Biochemist: The target is a high-potential iron-sulfur protein from Comamonadaceae: MVDEKEPQAVTLSYVSDASRVDKTKFPAYAAGSRCSTCALYQGAPSDASGPCPLFQGKRVAASGWCSAWAKKA

The starting nanobody is: QVQLVEYGGGSVQAGGYLRLSCVASGSIDDIVEEGWYRQAPGKERELVASIYIGDVTEYADSVKGRFTISRDNAKNTVYLQMNSLKPEDTAVYYCAARDMYTHEFNYWGQGTQVTVSS

Predicted structure:
Amino acid sequence: MVDEKEPQAVTLSYVSDASRVDKTKFPAYAAGSRCSTCALYQGAPSDASGPCPLFQGKRVAASGWCSAWAKKA
Amino acid sequence: QVQLVEYGGGSVQAGGYLRLSCVASGSIDDIVEEGWYRQAPGKERELVASIYIGDVTEYADSVKGRFTISRDNAKNTVYLQMNSLKPEDTAVYYCAARDMYTHEFNYWGQGTQVTVSS
Repeated sequence: MVDEKEPQAVTLSYVSDASRVDKTKFPAYAAGSRCSTCALYQGAPSDASGPCPLFQGKRVAASGWCSAWAKKA
Repeated sequence: QVQLVEYGGGSVQAGGYLRLSCVASGSIDDIVEEGWYRQAPGKERELVASIYIGDVTEYADSVKGRFTISRDNAKNTVYLQMNSLKPEDTAVYYCAARDMYTHEFNYWGQGTQVTVSS
């Protein structure tokens, strides 16, 4: 599991629960923007966590978020 | 403010190759994704390839195995190596970038023409 304090997590402003996203810093954040809805997320939609390539395949929380979040094409 | 300038477009025969470059300048520290889009006459602009912070890449199915996106962080330059070119690759190619504050690509280059003749 990715630790919110590790260097890459700090760089990407990763939080394990999207409810903690700093909306002052990220005003374009919208409901539904979480790891489980991200184009890069490699877990199943019903999983509590899944692999993310931005963290070398370490697991991110499905309910988490980071500043590189990308909507699916 | 981020500025993007494309280089390397041109005309080639089918089966040929080209390498595009995109040089970024300005406030580039906030960029989380850079990519190449293309638009053929009468068609919608489509993503060709993108590269994320940390060098994670994605490709359109139509270019997988033929195109390679890469980044030189020292030069703030993103490359698109295009091999085995086909006439259907003919388009204007755009470099684009998005910052960490938006979900959409918000910086665009002027575009470079790629023409592949049979």

Structural biologist: Each effect reflects how a prediction model rates the interface, so structures and outcomes alike are computed, not measured.

Biochemist: Numbering sequentially along each chain, what does Y52->F/E58->W do in the binder's CDR2?

Structural biologist: Both original residues touch target L40, and Y52 also meets A70. The pair is expected to help and is carried forward. F52 adds target L54, W58 reaches A73, and binder V56 gains L40. Less polar side chains probably suit this hydrophobic patch.

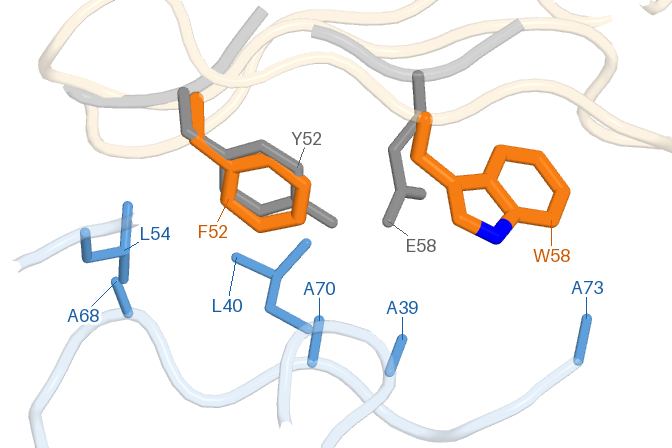
Y52->F/E58->W near target L40, L54, A70 and A73, with old side chains gray, new ones orange and target residues blue. Each close-up shows one of several predicted models, with close polar atoms joined by dashes; some don't hold up in repeat predictions, and the text doesn't count them.

Biochemist: F52 now lies against target L40, L54 and A70. What about reversing it alone, F52->Y?

Structural biologist: Predicted binding is greatly reduced compared with the best design so far. Tyrosine loses target A70, and binder V56 leaves L40. Its hydroxyl seems poorly suited to these nonpolar neighbors.

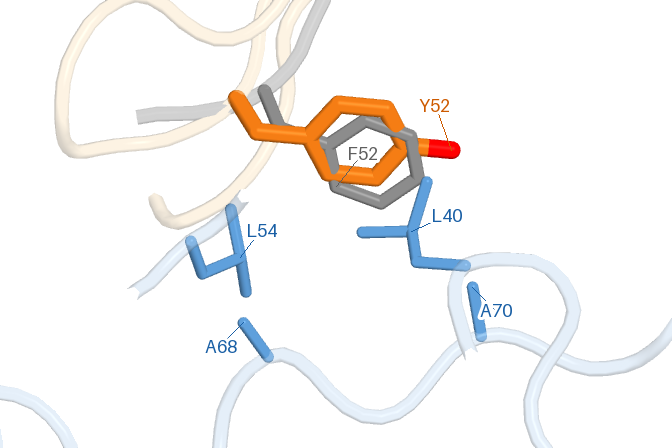
F52->Y beside target L40, L54 and A70.

Biochemist: And F52->N/V56->L, where the valine touches target L40, P53 and L54?

Structural biologist: That is predicted to be highly damaging. No reliable pose emerges, so new contacts are unknown. Losing the aromatic ring could be responsible, as could crowding by leucine.

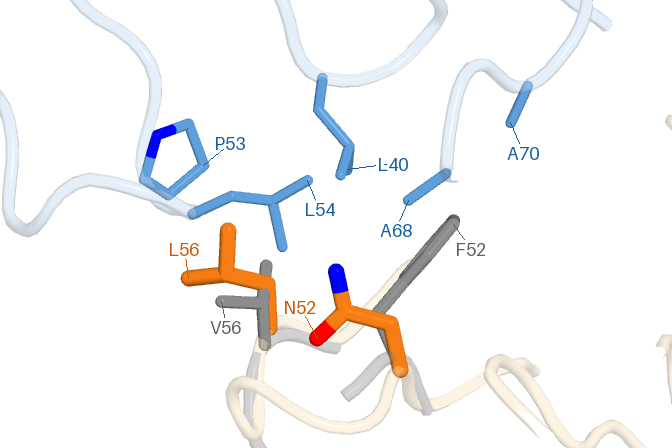
F52->N/V56->L superimposed on the earlier pose, near target L40, P53, L54 and A70.

Biochemist: What about F52->W/M100->Q? In CDR3, M100 only grazes target F26 and S67.

Structural biologist: The variant is predicted to be neutral and is not kept. W52 retains phenylalanine's partners and adds target A68, while Q100 hydrogen-bonds to S67. A larger ring apparently fits, but the extra contacts bring no net gain.

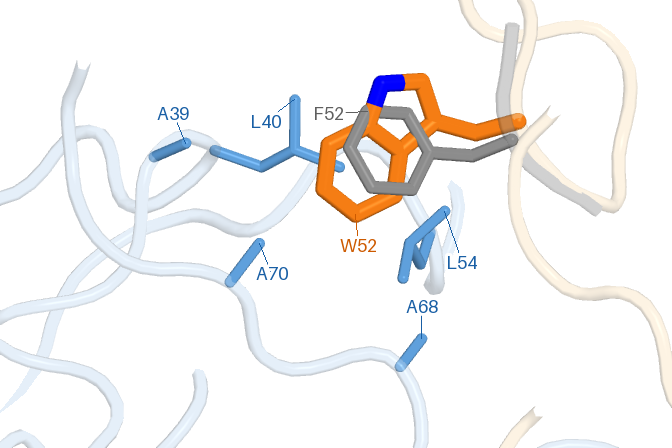
F52->W among target L40, L54, A68 and A70.

Biochemist: Binder Y101 rests against target K25 and F26. What happens with Y101->L?

Structural biologist: It is expected to hurt. Leucine only brushes those residues, suggesting that this contact needs the reach and flat face of a ring.

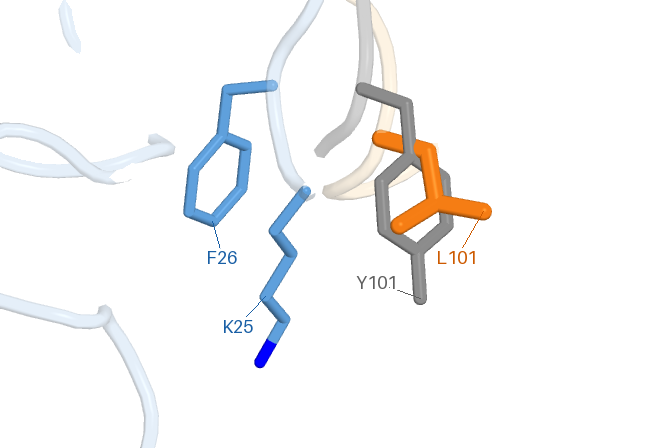
Y101->L beside target K25 and F26.

Biochemist: Binder R98 hydrogen-bonds to the target backbone at A68 and W69. How does R98->V/M100->N fare?

Structural biologist: It is predicted to be strongly deleterious, and the binder cannot be placed with confidence. Valine's side chain cannot make those bonds, a plausible cause, although position 100 changes too.

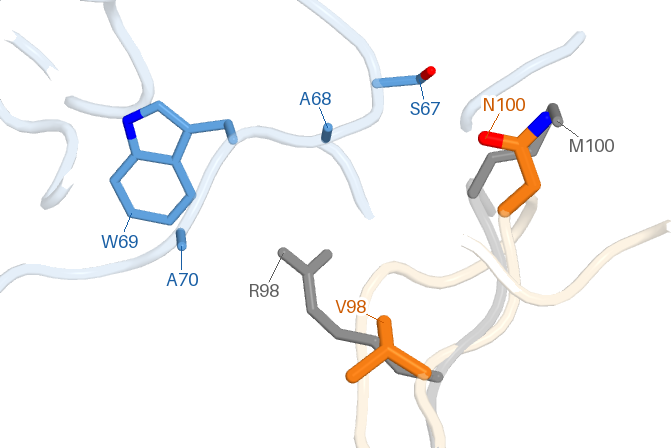
R98->V/M100->N overlaid on the earlier pose, near target S67, A68 and W69.

Biochemist: And R98->D/Y101->F, changing that arginine and the tyrosine on target K25 and F26?

Structural biologist: Predicted binding is sharply reduced, again without a dependable pose. Phenylalanine preserves the ring, so suspicion falls on aspartate, which is short, negative and unable to donate hydrogen bonds to backbone carbonyls.

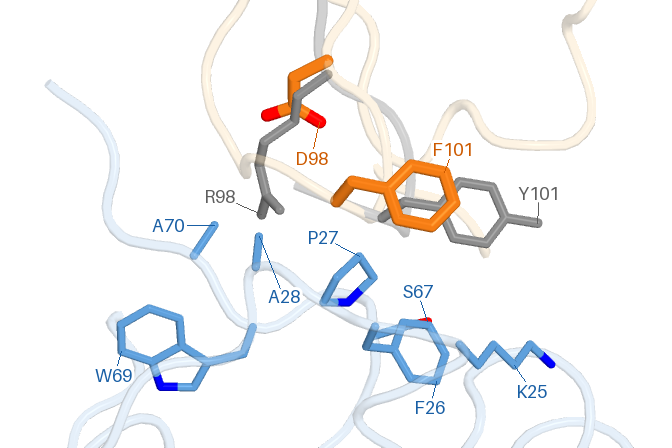
R98->D/Y101->F with target K25, F26, S67 and W69.

Biochemist: What of V56->I/M100->G, at the valine on target L40, P53 and L54 and the loosely engaged methionine?

Structural biologist: It is expected to hurt badly. I56 loses target L40, G100 remains marginal, and binder H103 gains Y29. Isoleucine may fit the valine's site poorly, though this variant cannot separate the mutations.

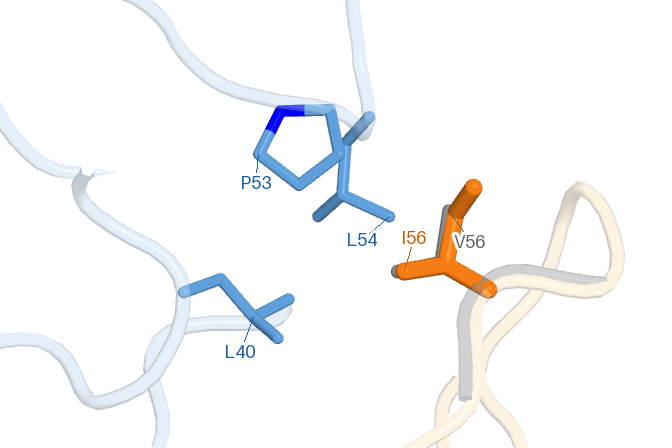
V56->I against target L40, P53 and L54.

Biochemist: Binder I53 lightly touches target L12 and L54. What does I53->L/V56->K do?

Structural biologist: The pair is predicted to be very damaging and yields no trustworthy pose. Putting a charge into valine's hydrophobic site is a likely cause, but L53 may contribute.

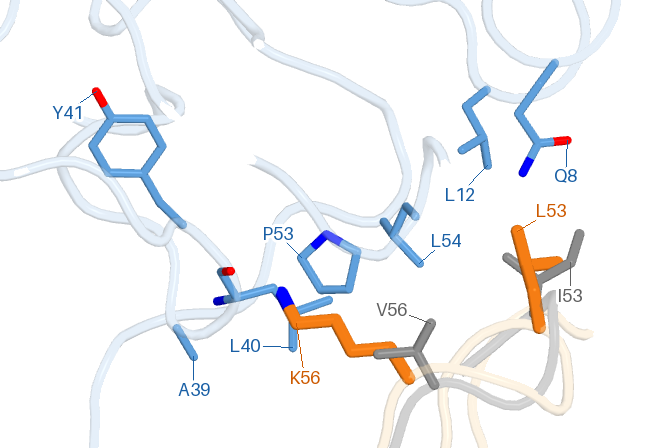
I53->L/V56->K placed on the earlier pose, near target L12, L40, P53 and L54.

Biochemist: How about F52->W/M100->R, at the ring on target L40, L54 and A70 and the methionine near S67?

Structural biologist: Predicted binding is reduced. R100 bonds to the backbone of target T11 and touches S67, but W52 loses target L54 and binder Y101 loses K25. Tryptophan is tolerated alongside Q100, so these two bulky residues may be hard to accommodate together.

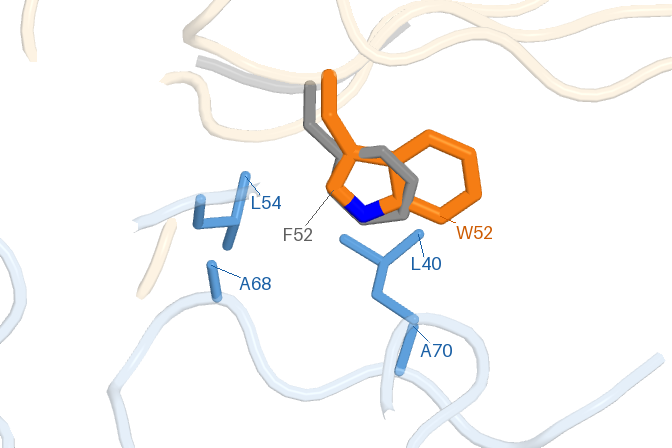
F52->W near target L40, L54, A68 and A70.

Biochemist: And M100->G alone, removing the side chain that skims target F26 and S67?

Structural biologist: Predicted binding is unchanged, so methionine stays. Glycine remains peripheral, while target K72 gains a salt bridge with binder E33 and packing from L47 and W58, without net benefit. This points to V56->I as the likely problem in the earlier pair.

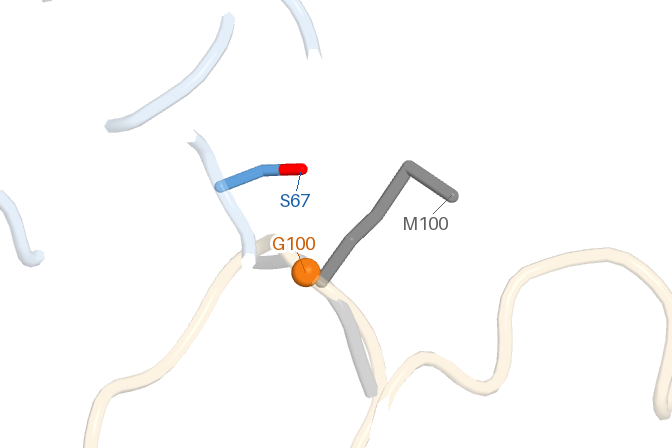
M100->G beside target S67.

Biochemist: Binder G54, in CDR2, has no consistent target contact. What about G54->F?

Structural biologist: It is predicted to be highly advantageous and joins the best design so far. The ring settles on Q8 and L12 in a target helix, probably burying surface that glycine leaves uncovered.

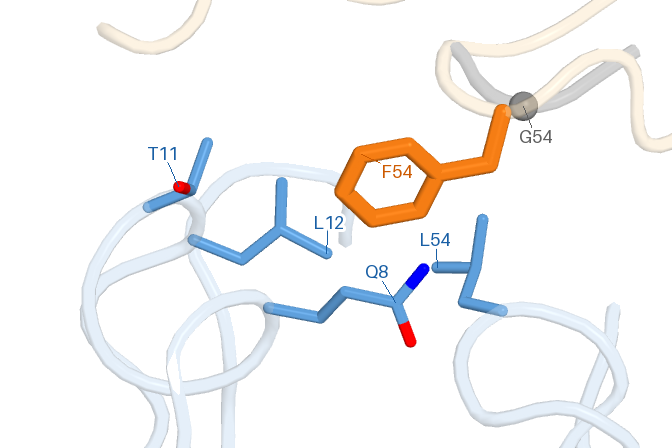
Binder G54->F near target Q8, T11 and L12.

Biochemist: With that ring on target Q8 and L12, what does F54->L do?

Structural biologist: It is expected to hurt considerably. The new leucine makes only glancing contact with target Q8 and L54. Hydrophobicity alone seems insufficient without the ring's size and shape.

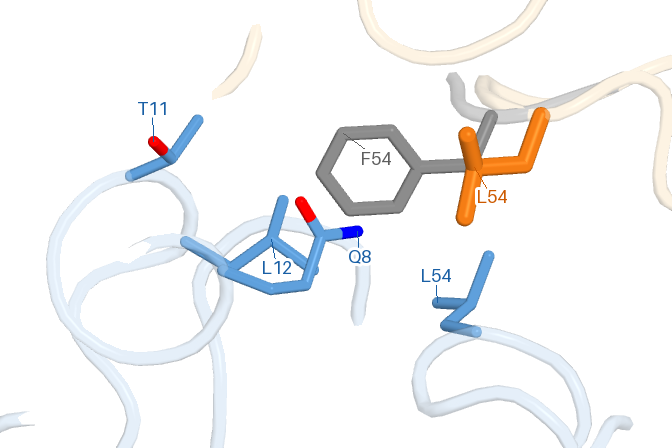
Binder F54->L near target Q8, L12 and L54.

Biochemist: Binder H103 bonds to the backbone of target A28 and lies against A28 and W69. What about F54->Q/H103->Y?

Structural biologist: Predicted binding is greatly reduced. Y103 hydrogen-bonds to target S33 and W65 and contacts Y29 and W69, but Q54 merely skims target Q8, L54 and Q56. Losing the helix packing probably outweighs anything tyrosine offers.

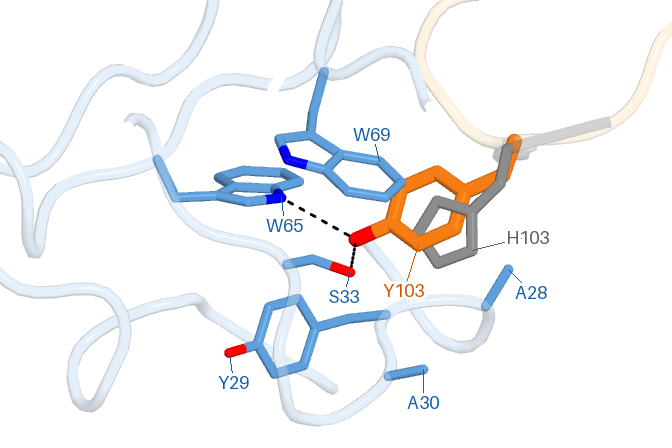
H103->Y among target A28, Y29, S33, W65 and W69.

Biochemist: And M100->R/H103->E, replacing that histidine and the methionine now grazing target T11, F26 and S67?

Structural biologist: This is predicted to be beneficial, and both mutations are kept. R100 bonds to the backbone of target T11. E103 trades A28 for hydrogen bonds to S33 and W65, while staying against W69. A carboxylate plausibly suits those hydroxyl and indole donors, but neither mutation can take sole credit.

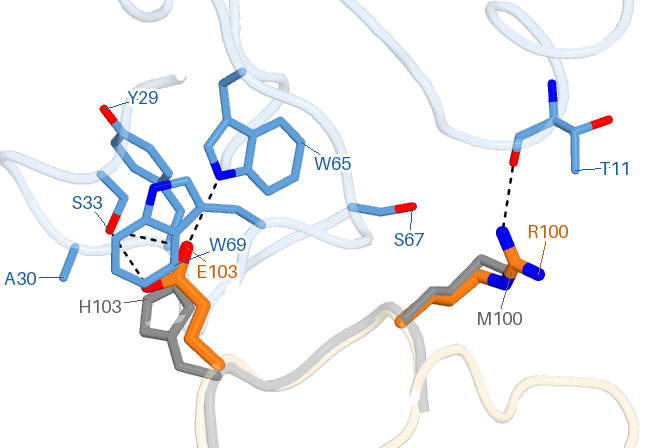
M100->R/H103->E with target T11, S33, W65 and W69.

Biochemist: Binder W58 now touches target L40 and A73, and T102 scarcely reaches A28. What does W58->M/T102->S change?

Structural biologist: It is predicted to be tolerated, with no gain, and is not adopted. M58 shifts to target A39, and S102 stays marginal. Position 58 apparently accepts another way of making nonpolar contact.

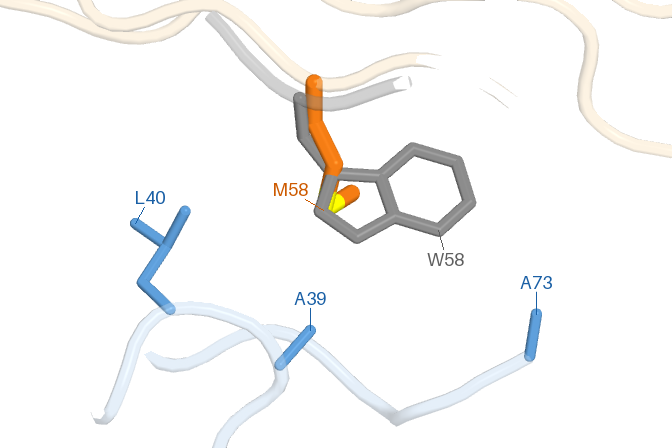
W58->M near target A39, L40 and A73.

Biochemist: What about W58->M/Y101->E, which also replaces the tyrosine on target F26?

Structural biologist: That is predicted to be severely deleterious. M58 again meets target A39, while E101 hardly engages K25, F26 or A28. Given the previous variant, exchanging the tyrosine ring for a charge is the likelier cause.

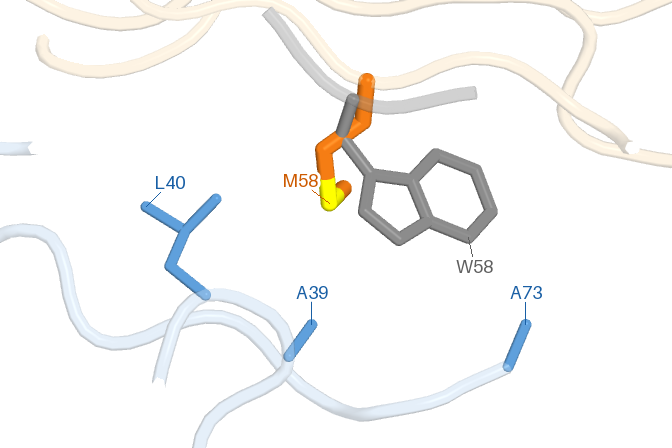
W58->M beside target A39, L40 and A73.

Biochemist: And Y101->V/E103->W, changing the partner of target F26 and the glutamate bonded to S33 and W65?

Structural biologist: It is expected to hurt substantially. V101 only brushes target K25, F26 and P27. W103 spreads over A28, Y29, S33, W65 and W69 without the hydrogen bonds. Broader packing apparently cannot offset what is lost.

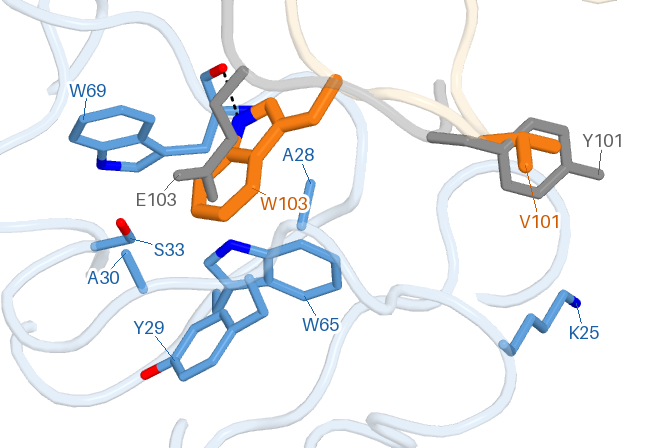
Y101->V/E103->W with target K25, A28, S33, W65 and W69.

Biochemist: At the same two sites, how does Y101->S/E103->N fare?

Structural biologist: Predicted binding is steeply reduced. S101 just grazes target A28, and N103 keeps only W69. Binder F54 gains target L54 and R100 gains S67, but losing the ring and the hydrogen bonds probably matters more.

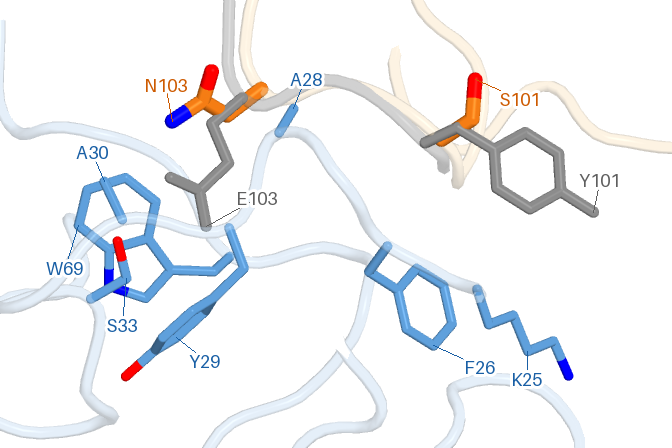
Y101->S/E103->N with target F26, A28, S33 and W69.

Biochemist: Which design is best overall?

Structural biologist: The one carrying Y52->F/G54->F/E58->W/M100->R/H103->E. Its predicted binding is greatly improved over the start, with a confidently modelled interface. Its sequence is: QVQLVEYGGGSVQAGGYLRLSCVASGSIDDIVEEGWYRQAPGKERELVASIFIFDVTWYADSVKGRFTISRDNAKNTVYLQMNSLKPEDTAVYYCAARDRYTEEFNYWGQGTQVTVSS

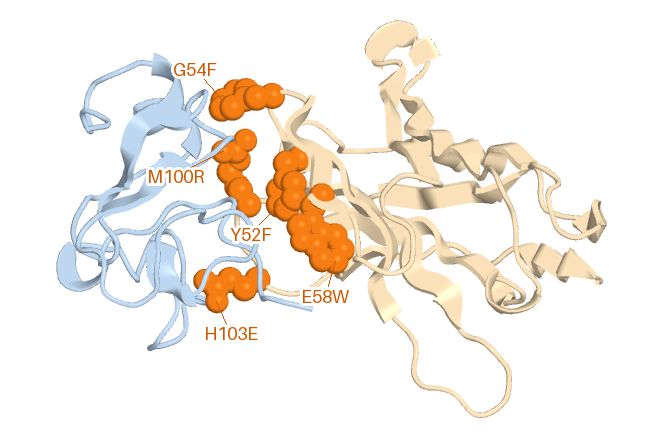
The final complex, with the target pale blue, the binder pale orange and side chains that differ from the start as orange spheres.

Biochemist: What does this target want from a binder?

Structural biologist: In CDR2, the predictions favor nonpolar side chains of particular shapes: F52 on target L40 and A70, F54 on the helix at Q8, T11 and L12, and compact V56 on target L40, P53 and L54. Single mutations support both phenylalanines.

In CDR3, they favor R98 bonding to the target backbone at A68 and W69, and aromatic Y101 on F26. E103, bonding to target S33 and W65, is favored together with R100 on T11. Binder E104 keeps its salt bridge to K71, though no variant tests it. Positions 58 and 100 look more permissive.

The predictions argue against a hydroxyl on the binder's ring at 52 and against trading the rings at 54 or 101 for smaller side chains. Paired mutations also suggest avoiding larger or charged residues at 56, replacement of R98, and W52 combined with R100.